# Changing a nanobody against the FMN reductase RutF

The target is bacterial FMN reductase (NADH) RutF: MPVSADNFKKALQLWVSGVAIVTTQSEKHGVRGMTVTAFSSVSAQPPQILVCINQSADTGENIDVSGAFAVNVLNAGQQADSNNFSGGSSQEERFANTVWEIGKFGTPMLSDSIMSLECKVVEKVAAGTHWIIIGEVMEAISRTGEPLLYYRGAYRQLDADV

The starting nanobody, numbered sequentially along its chain, is: EVQLLESGGGEVQPGGSLRLSCAASGFTVSSNTMSWYRQAPGKQREWVSTILNFGMLLYAESVKGRFTISRDNAKNTLYLQMSSLRAEDTAVYYCAKRLSGPNNDIEARFSWGQGTLVTVKP

Every structure and outcome here reflects how a prediction model sees the interface, and none is a laboratory measurement.

1. What happens with N53Q/N103R, in the binder's CDR2 and CDR3? Predicted affinity decreases sharply. In the parent, N53 hydrogen-bonds to the backbone of target W100, while N103 only grazes target G77. Glutamine may be too long to keep that bond, but the mutant cannot be placed reliably, and either change could be responsible.

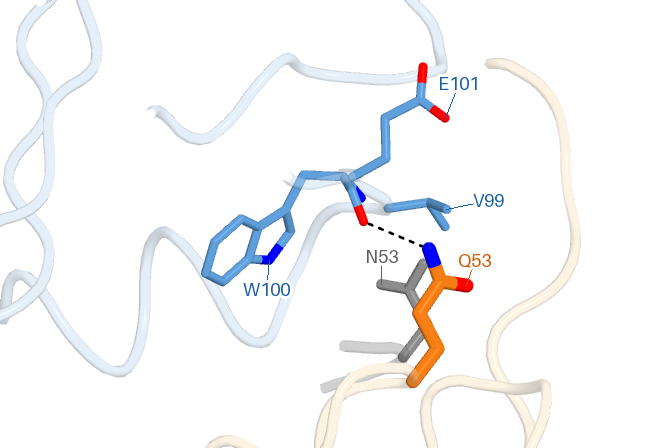
Binder N53Q, with the old side chain gray and the new one orange, near target V99, W100 and E101 in blue. These views use one predicted model apiece and draw its polar contacts as dashes; the discussion ignores those that don't recur across predictions.

2. How does N53Y/N103K fare at the same positions? Predicted binding is greatly reduced, and no dependable binding mode emerges. Tyrosine puts a large ring where a small amide met the target backbone, which may crowd the site, though the new positive charge at binder position 103 could also matter.

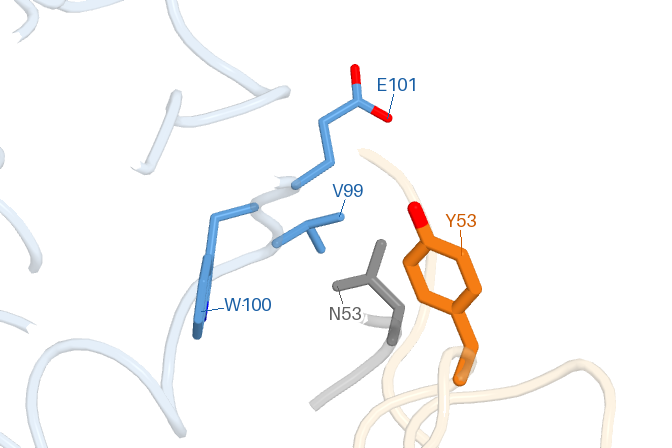
Binder N53Y beside target V99, W100 and E101.

3. What about L52Y/N53S, both in CDR2? Predicted affinity is far lower, with the complex left uncertain. Binder L52 lies against target W100 in the parent. Tyrosine may be too bulky there, and serine may be too short to replace the hydrogen bond from N53.

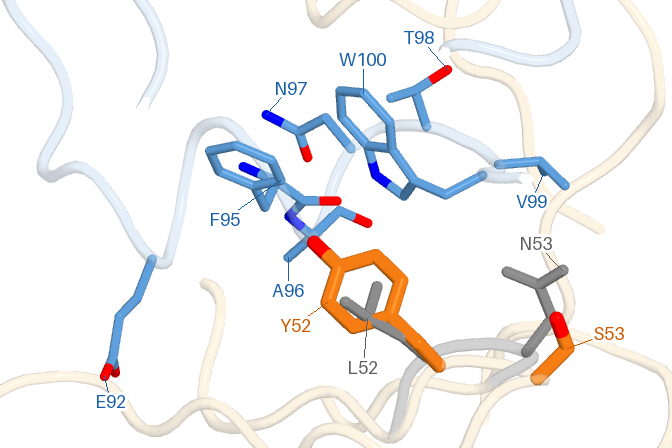
Binder L52Y/N53S, overlaid on the parent's pose, near target F95, A96 and W100.

4. What follows from S35F/N104Q, in CDR1 and CDR3? The pair is predicted to diminish binding severely. Binder S35 sits at the edge of target A96, while N104 rests on target G77 and Q79 and hydrogen-bonds to the backbone of Q79 and A80. Larger residues could disturb either site, but there is no trustworthy structure to say which.

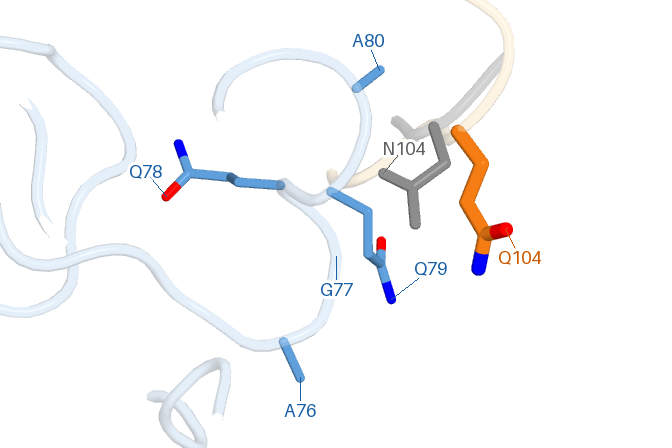
Binder N104Q beside the target stretch from A76 to A80.

5. How does CDR3 respond to S100A/N103D? Predicted affinity decreases. Binder A100 brushes target D112 just as serine did, and D103 gains a hydrogen bond between its own backbone and that of target G77. These contacts do not explain the decline.

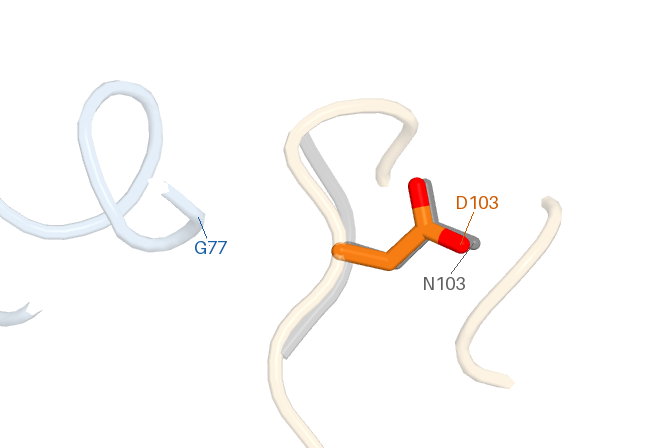
Binder N103D next to target G77.

6. What is the effect of N53L/I106V? Predicted binding is strongly reduced, and the binder finds no convincing placement. Leucine is close to asparagine in size, but its side chain cannot hydrogen-bond to target W100. Valine also shortens the CDR3 side chain that meets target A80, so both changes may contribute.

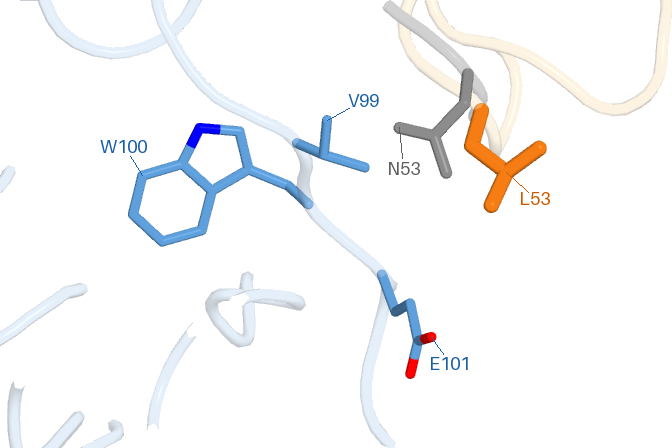
Binder N53L with target V99, W100 and E101.

7. Where does M56F/G101N lead? Predicted affinity is lower. In CDR2, flexible M56 reaches target Q25 and V31, whereas phenylalanine keeps only V31. In CDR3, N101 loses the backbone hydrogen bond that glycine made to target D112. The bond from binder Y59 to target E92 also goes, and new packing against target F95 and P108 apparently does not compensate.

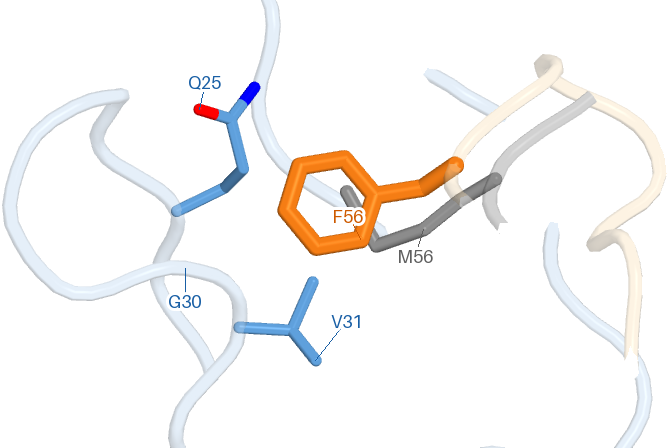
Binder M56F near target Q25, G30 and V31.

8. What does R98T/D105N do in CDR3? Predicted affinity increases, and this mutant becomes the parent. Binder R98 formed a salt bridge with target D112 and bonded to the backbone of N97. Threonine instead bonds to the backbone of target A96 and nestles against target N97 and T98. Binder L52, F54 and F110 gain packing, while Y37 and L58 lose contacts. A compact side chain may let the surfaces settle together, although D105N, with no lasting target contact before or after, could help indirectly.

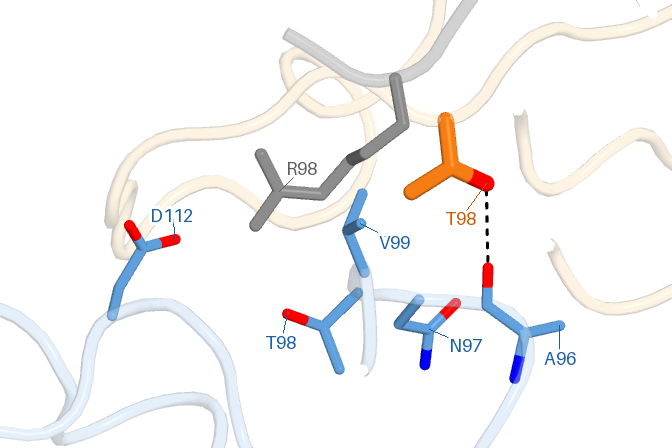
Binder R98T among target A96, N97, T98, V99 and D112.

9. How does this parent take N53D/N103S? Predicted affinity is much lower, and the docking is unreliable. Aspartate keeps asparagine's shape but lacks its hydrogen-bond donor and adds a negative charge, which may suit the backbone of target W100 poorly. Binder N103 only skims target G77 and A80, but its replacement cannot be excluded as a cause.

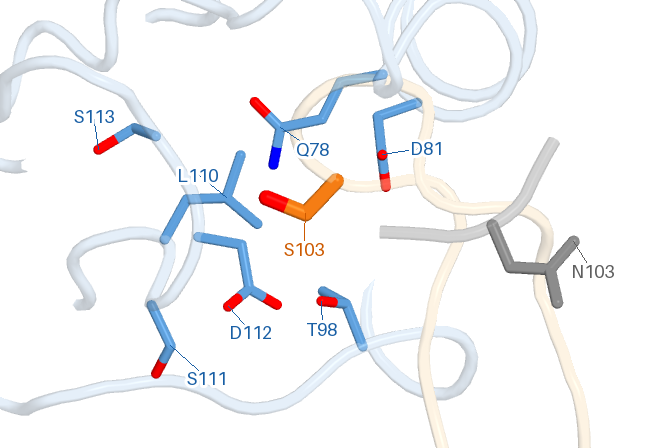
Binder N103S, overlaid on the parent's pose, with target Q78, D81 and D112.

10. What comes of L52M/M56L in CDR2? Predicted binding is reduced. Binder M52 keeps target F95 and adds W100, but L56 retains target V31 while letting go of Q25. Other contacts both appear and vanish. Since M56F also lost Q25, methionine's reach may be useful at position 56, though neither mutant isolates it.

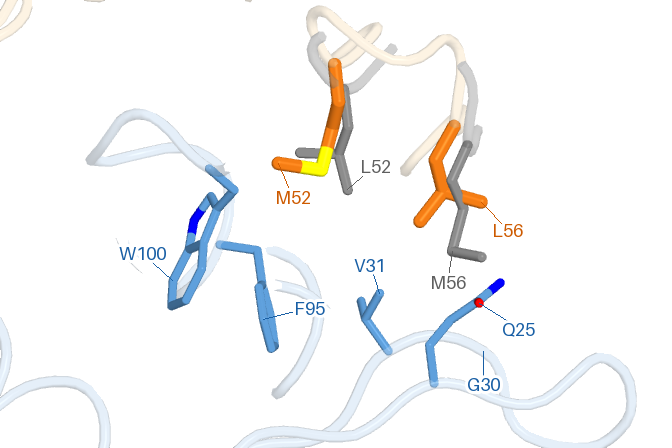
Binder L52M/M56L near target Q25, V31, F95 and W100.

11. And L52I/G101R? Predicted affinity decreases steeply. Binder I52 adds contact with target W100, but R101 loses the backbone hydrogen bond to target D112 and forms no salt bridge in its place. Glycine may permit a loop shape that larger residues struggle to adopt, even one whose charge complements the target.

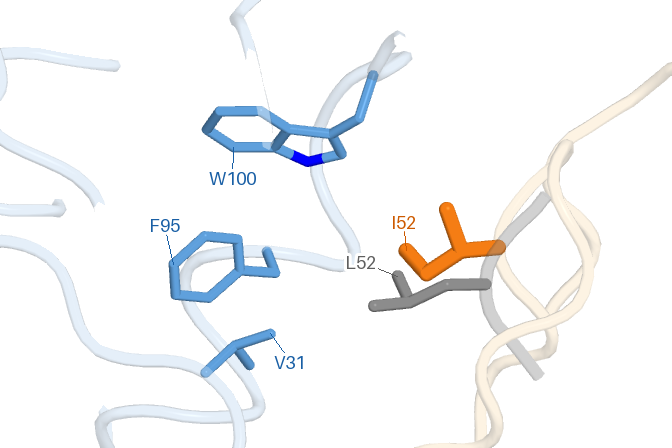
Binder L52I with target V31, F95 and W100.

12. What results from L52D/N53S? These changes are predicted to diminish binding greatly, leaving no credible arrangement of the complex. Aspartate brings a charge to where binder L52 met the nonpolar ring of target F95, and serine again shortens the side chain that bonded to target W100. Either could be costly.

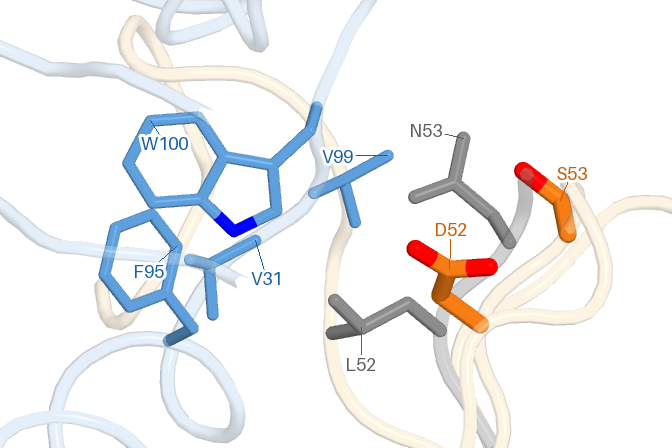
Binder L52D/N53S, overlaid on the parent's pose, near target F95, V99 and W100.

13. What if CDR3 carries T98R/N104P? Predicted affinity is far lower. Binder R98 recovers its original contacts, including the salt bridge to target D112, but P104 loses asparagine's hydrogen bonds to the backbone of target Q79 and A80. Proline has no donor to offer. Because the starting design tolerated arginine, the size of the drop suggests an important role for N104.

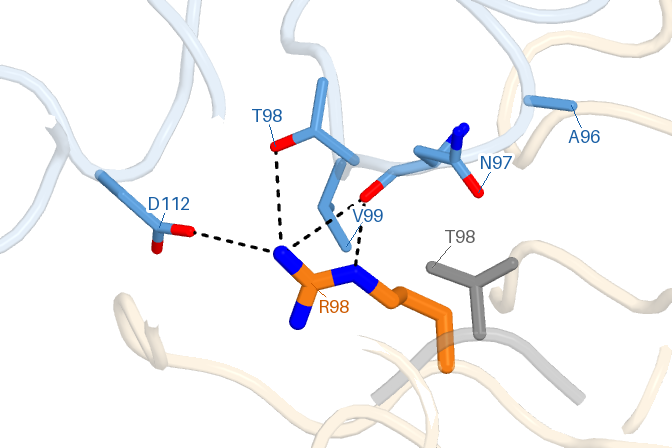
Binder T98R among target N97, T98, V99 and D112.

14. How does T33Q/L99G, in CDR1 and CDR3, turn out? Predicted binding is improved, and both changes are carried forward. Binder T33 simply leaned on target A96, whereas the longer glutamine hydrogen-bonds to the backbone of target F95, A96 and T98. That network plausibly outweighs the lost bond from binder T98 to target A96. Binder position 99 remains in faint contact with target V99, though glycine may help the loop adjust.

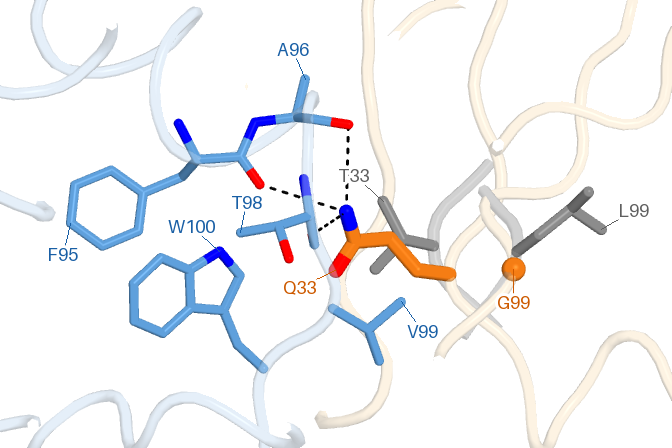
Binder T33Q/L99G near target F95, A96, T98 and V99.

15. What do we get from S100T/P102V in CDR3? Predicted affinity is higher, making this the new parent. Binder S100 and P102 made only glancing contacts in the preceding design. Now T100 sits against target V99, and V102 fits against target N75, G77 and Q78. These small branched side chains seem to fill loose spaces, though their contributions cannot be separated.

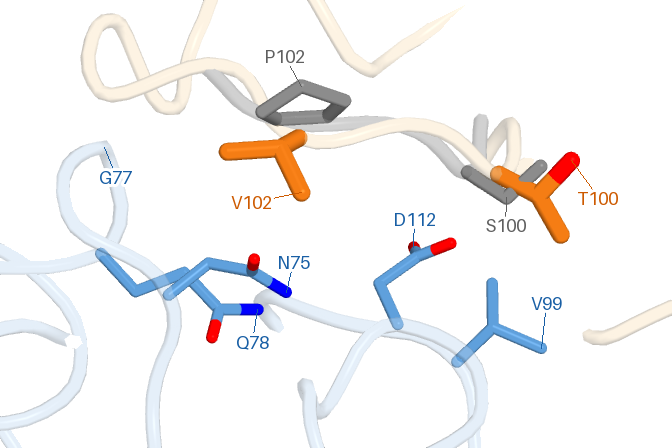
Binder S100T/P102V with target N75, G77, Q78 and V99.

16. What happens with F54L/I106T? Predicted binding is sharply reduced. The ring of binder F54 covered target W100, E101 and I102, while leucine scarcely reaches I102. Binder T106 likewise gives up isoleucine's packing against target A80 and N97. Hydrogen bonds from binder Q33 and N53 are lost too, suggesting that the larger nonpolar residues help hold polar groups in position.

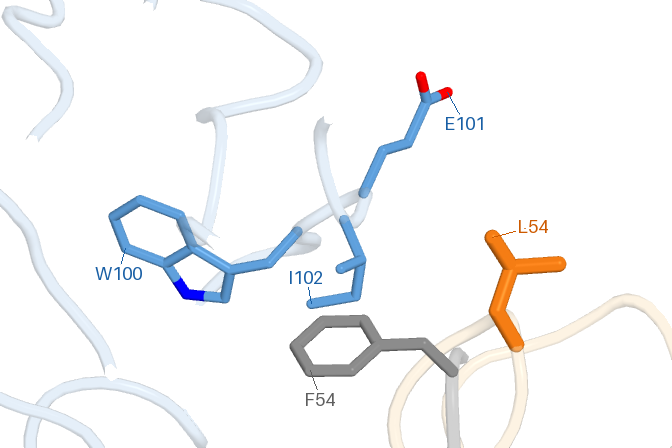
Binder F54L beside target W100, E101 and I102.

17. How does L52I/R109L compare? Predicted affinity decreases markedly. Binder I52 moves into firmer contact with target W100, but L109 in CDR3 has no stable partner, where arginine made a salt bridge with target D81 and bonded to the backbone of N97. Binder N104 also loses contacts. Removing arginine is a plausible cause, although both mutants containing L52I fare poorly.

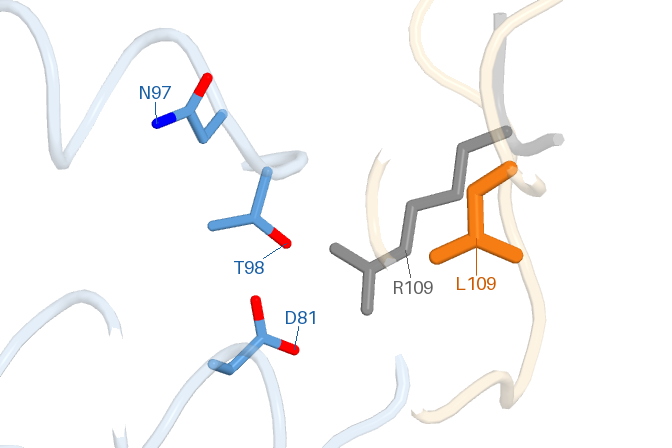
Binder R109L near target D81, N97 and T98.

18. What about G101Y/V102I in CDR3? The pair is predicted to diminish binding. Binder Y101 trades the backbone bond to target D112 for packing and hydrogen bonds at target G77 and Q78. Meanwhile I102 loses valine's hold on that patch, and binder T100 leaves target V99. Tyrosine appears to displace its neighbour, gaining contacts at the expense of existing ones.

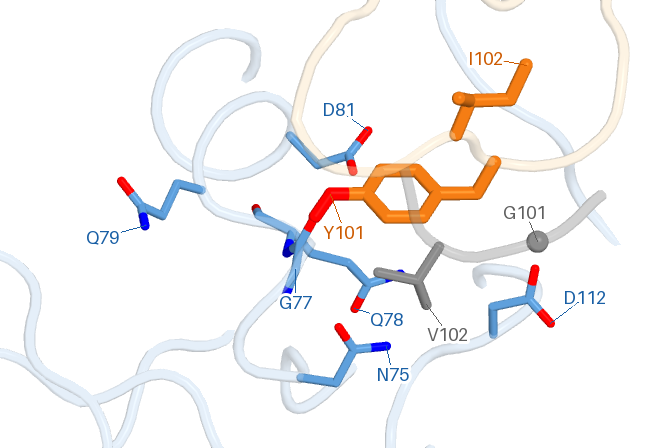
Binder G101Y/V102I with target N75, G77, Q78 and D112.

The best design is mutant 15, which carries T33Q/R98T/L99G/S100T/P102V/D105N and has far higher predicted affinity than the start: EVQLLESGGGEVQPGGSLRLSCAASGFTVSSNQMSWYRQAPGKQREWVSTILNFGMLLYAESVKGRFTISRDNAKNTLYLQMSSLRAEDTAVYYCAKTGTGVNNNIEARFSWGQGTLVTVKP

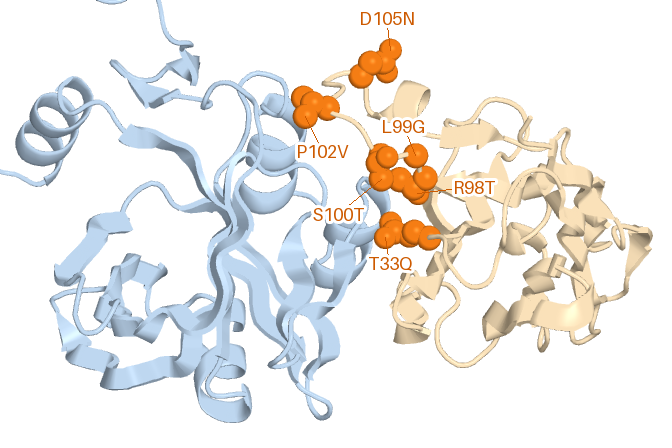
The final complex, with the target pale blue, the binder pale orange and the side chains that differ from the start as orange spheres.

What, then, does this target want from a binder? The predictions favor amide side chains that reach its exposed backbone: binder Q33 at target F95, A96 and T98, binder N53 at target W100, and binder N104 at target Q79 and A80. They also favor an aromatic F54 over target W100 to I102, a flexible M56 at target Q25 and V31, and a nonpolar I106 at target A80.

In the binder's CDR3, they favor compact branched residues at 98, 100 and 102, glycine at 101, and a positive R109 facing target D81. Binder W47, L58, Y59 and K64, never changed here, complete the modelled interface around target E92, with K64 supplying a salt bridge.

The predictions argue against replacing binder N53 or N104, adding a side chain at 101, shrinking F54 and I106, or removing the charge at 109. Since every mutant pairs two changes, these preferences remain inferences about individual positions.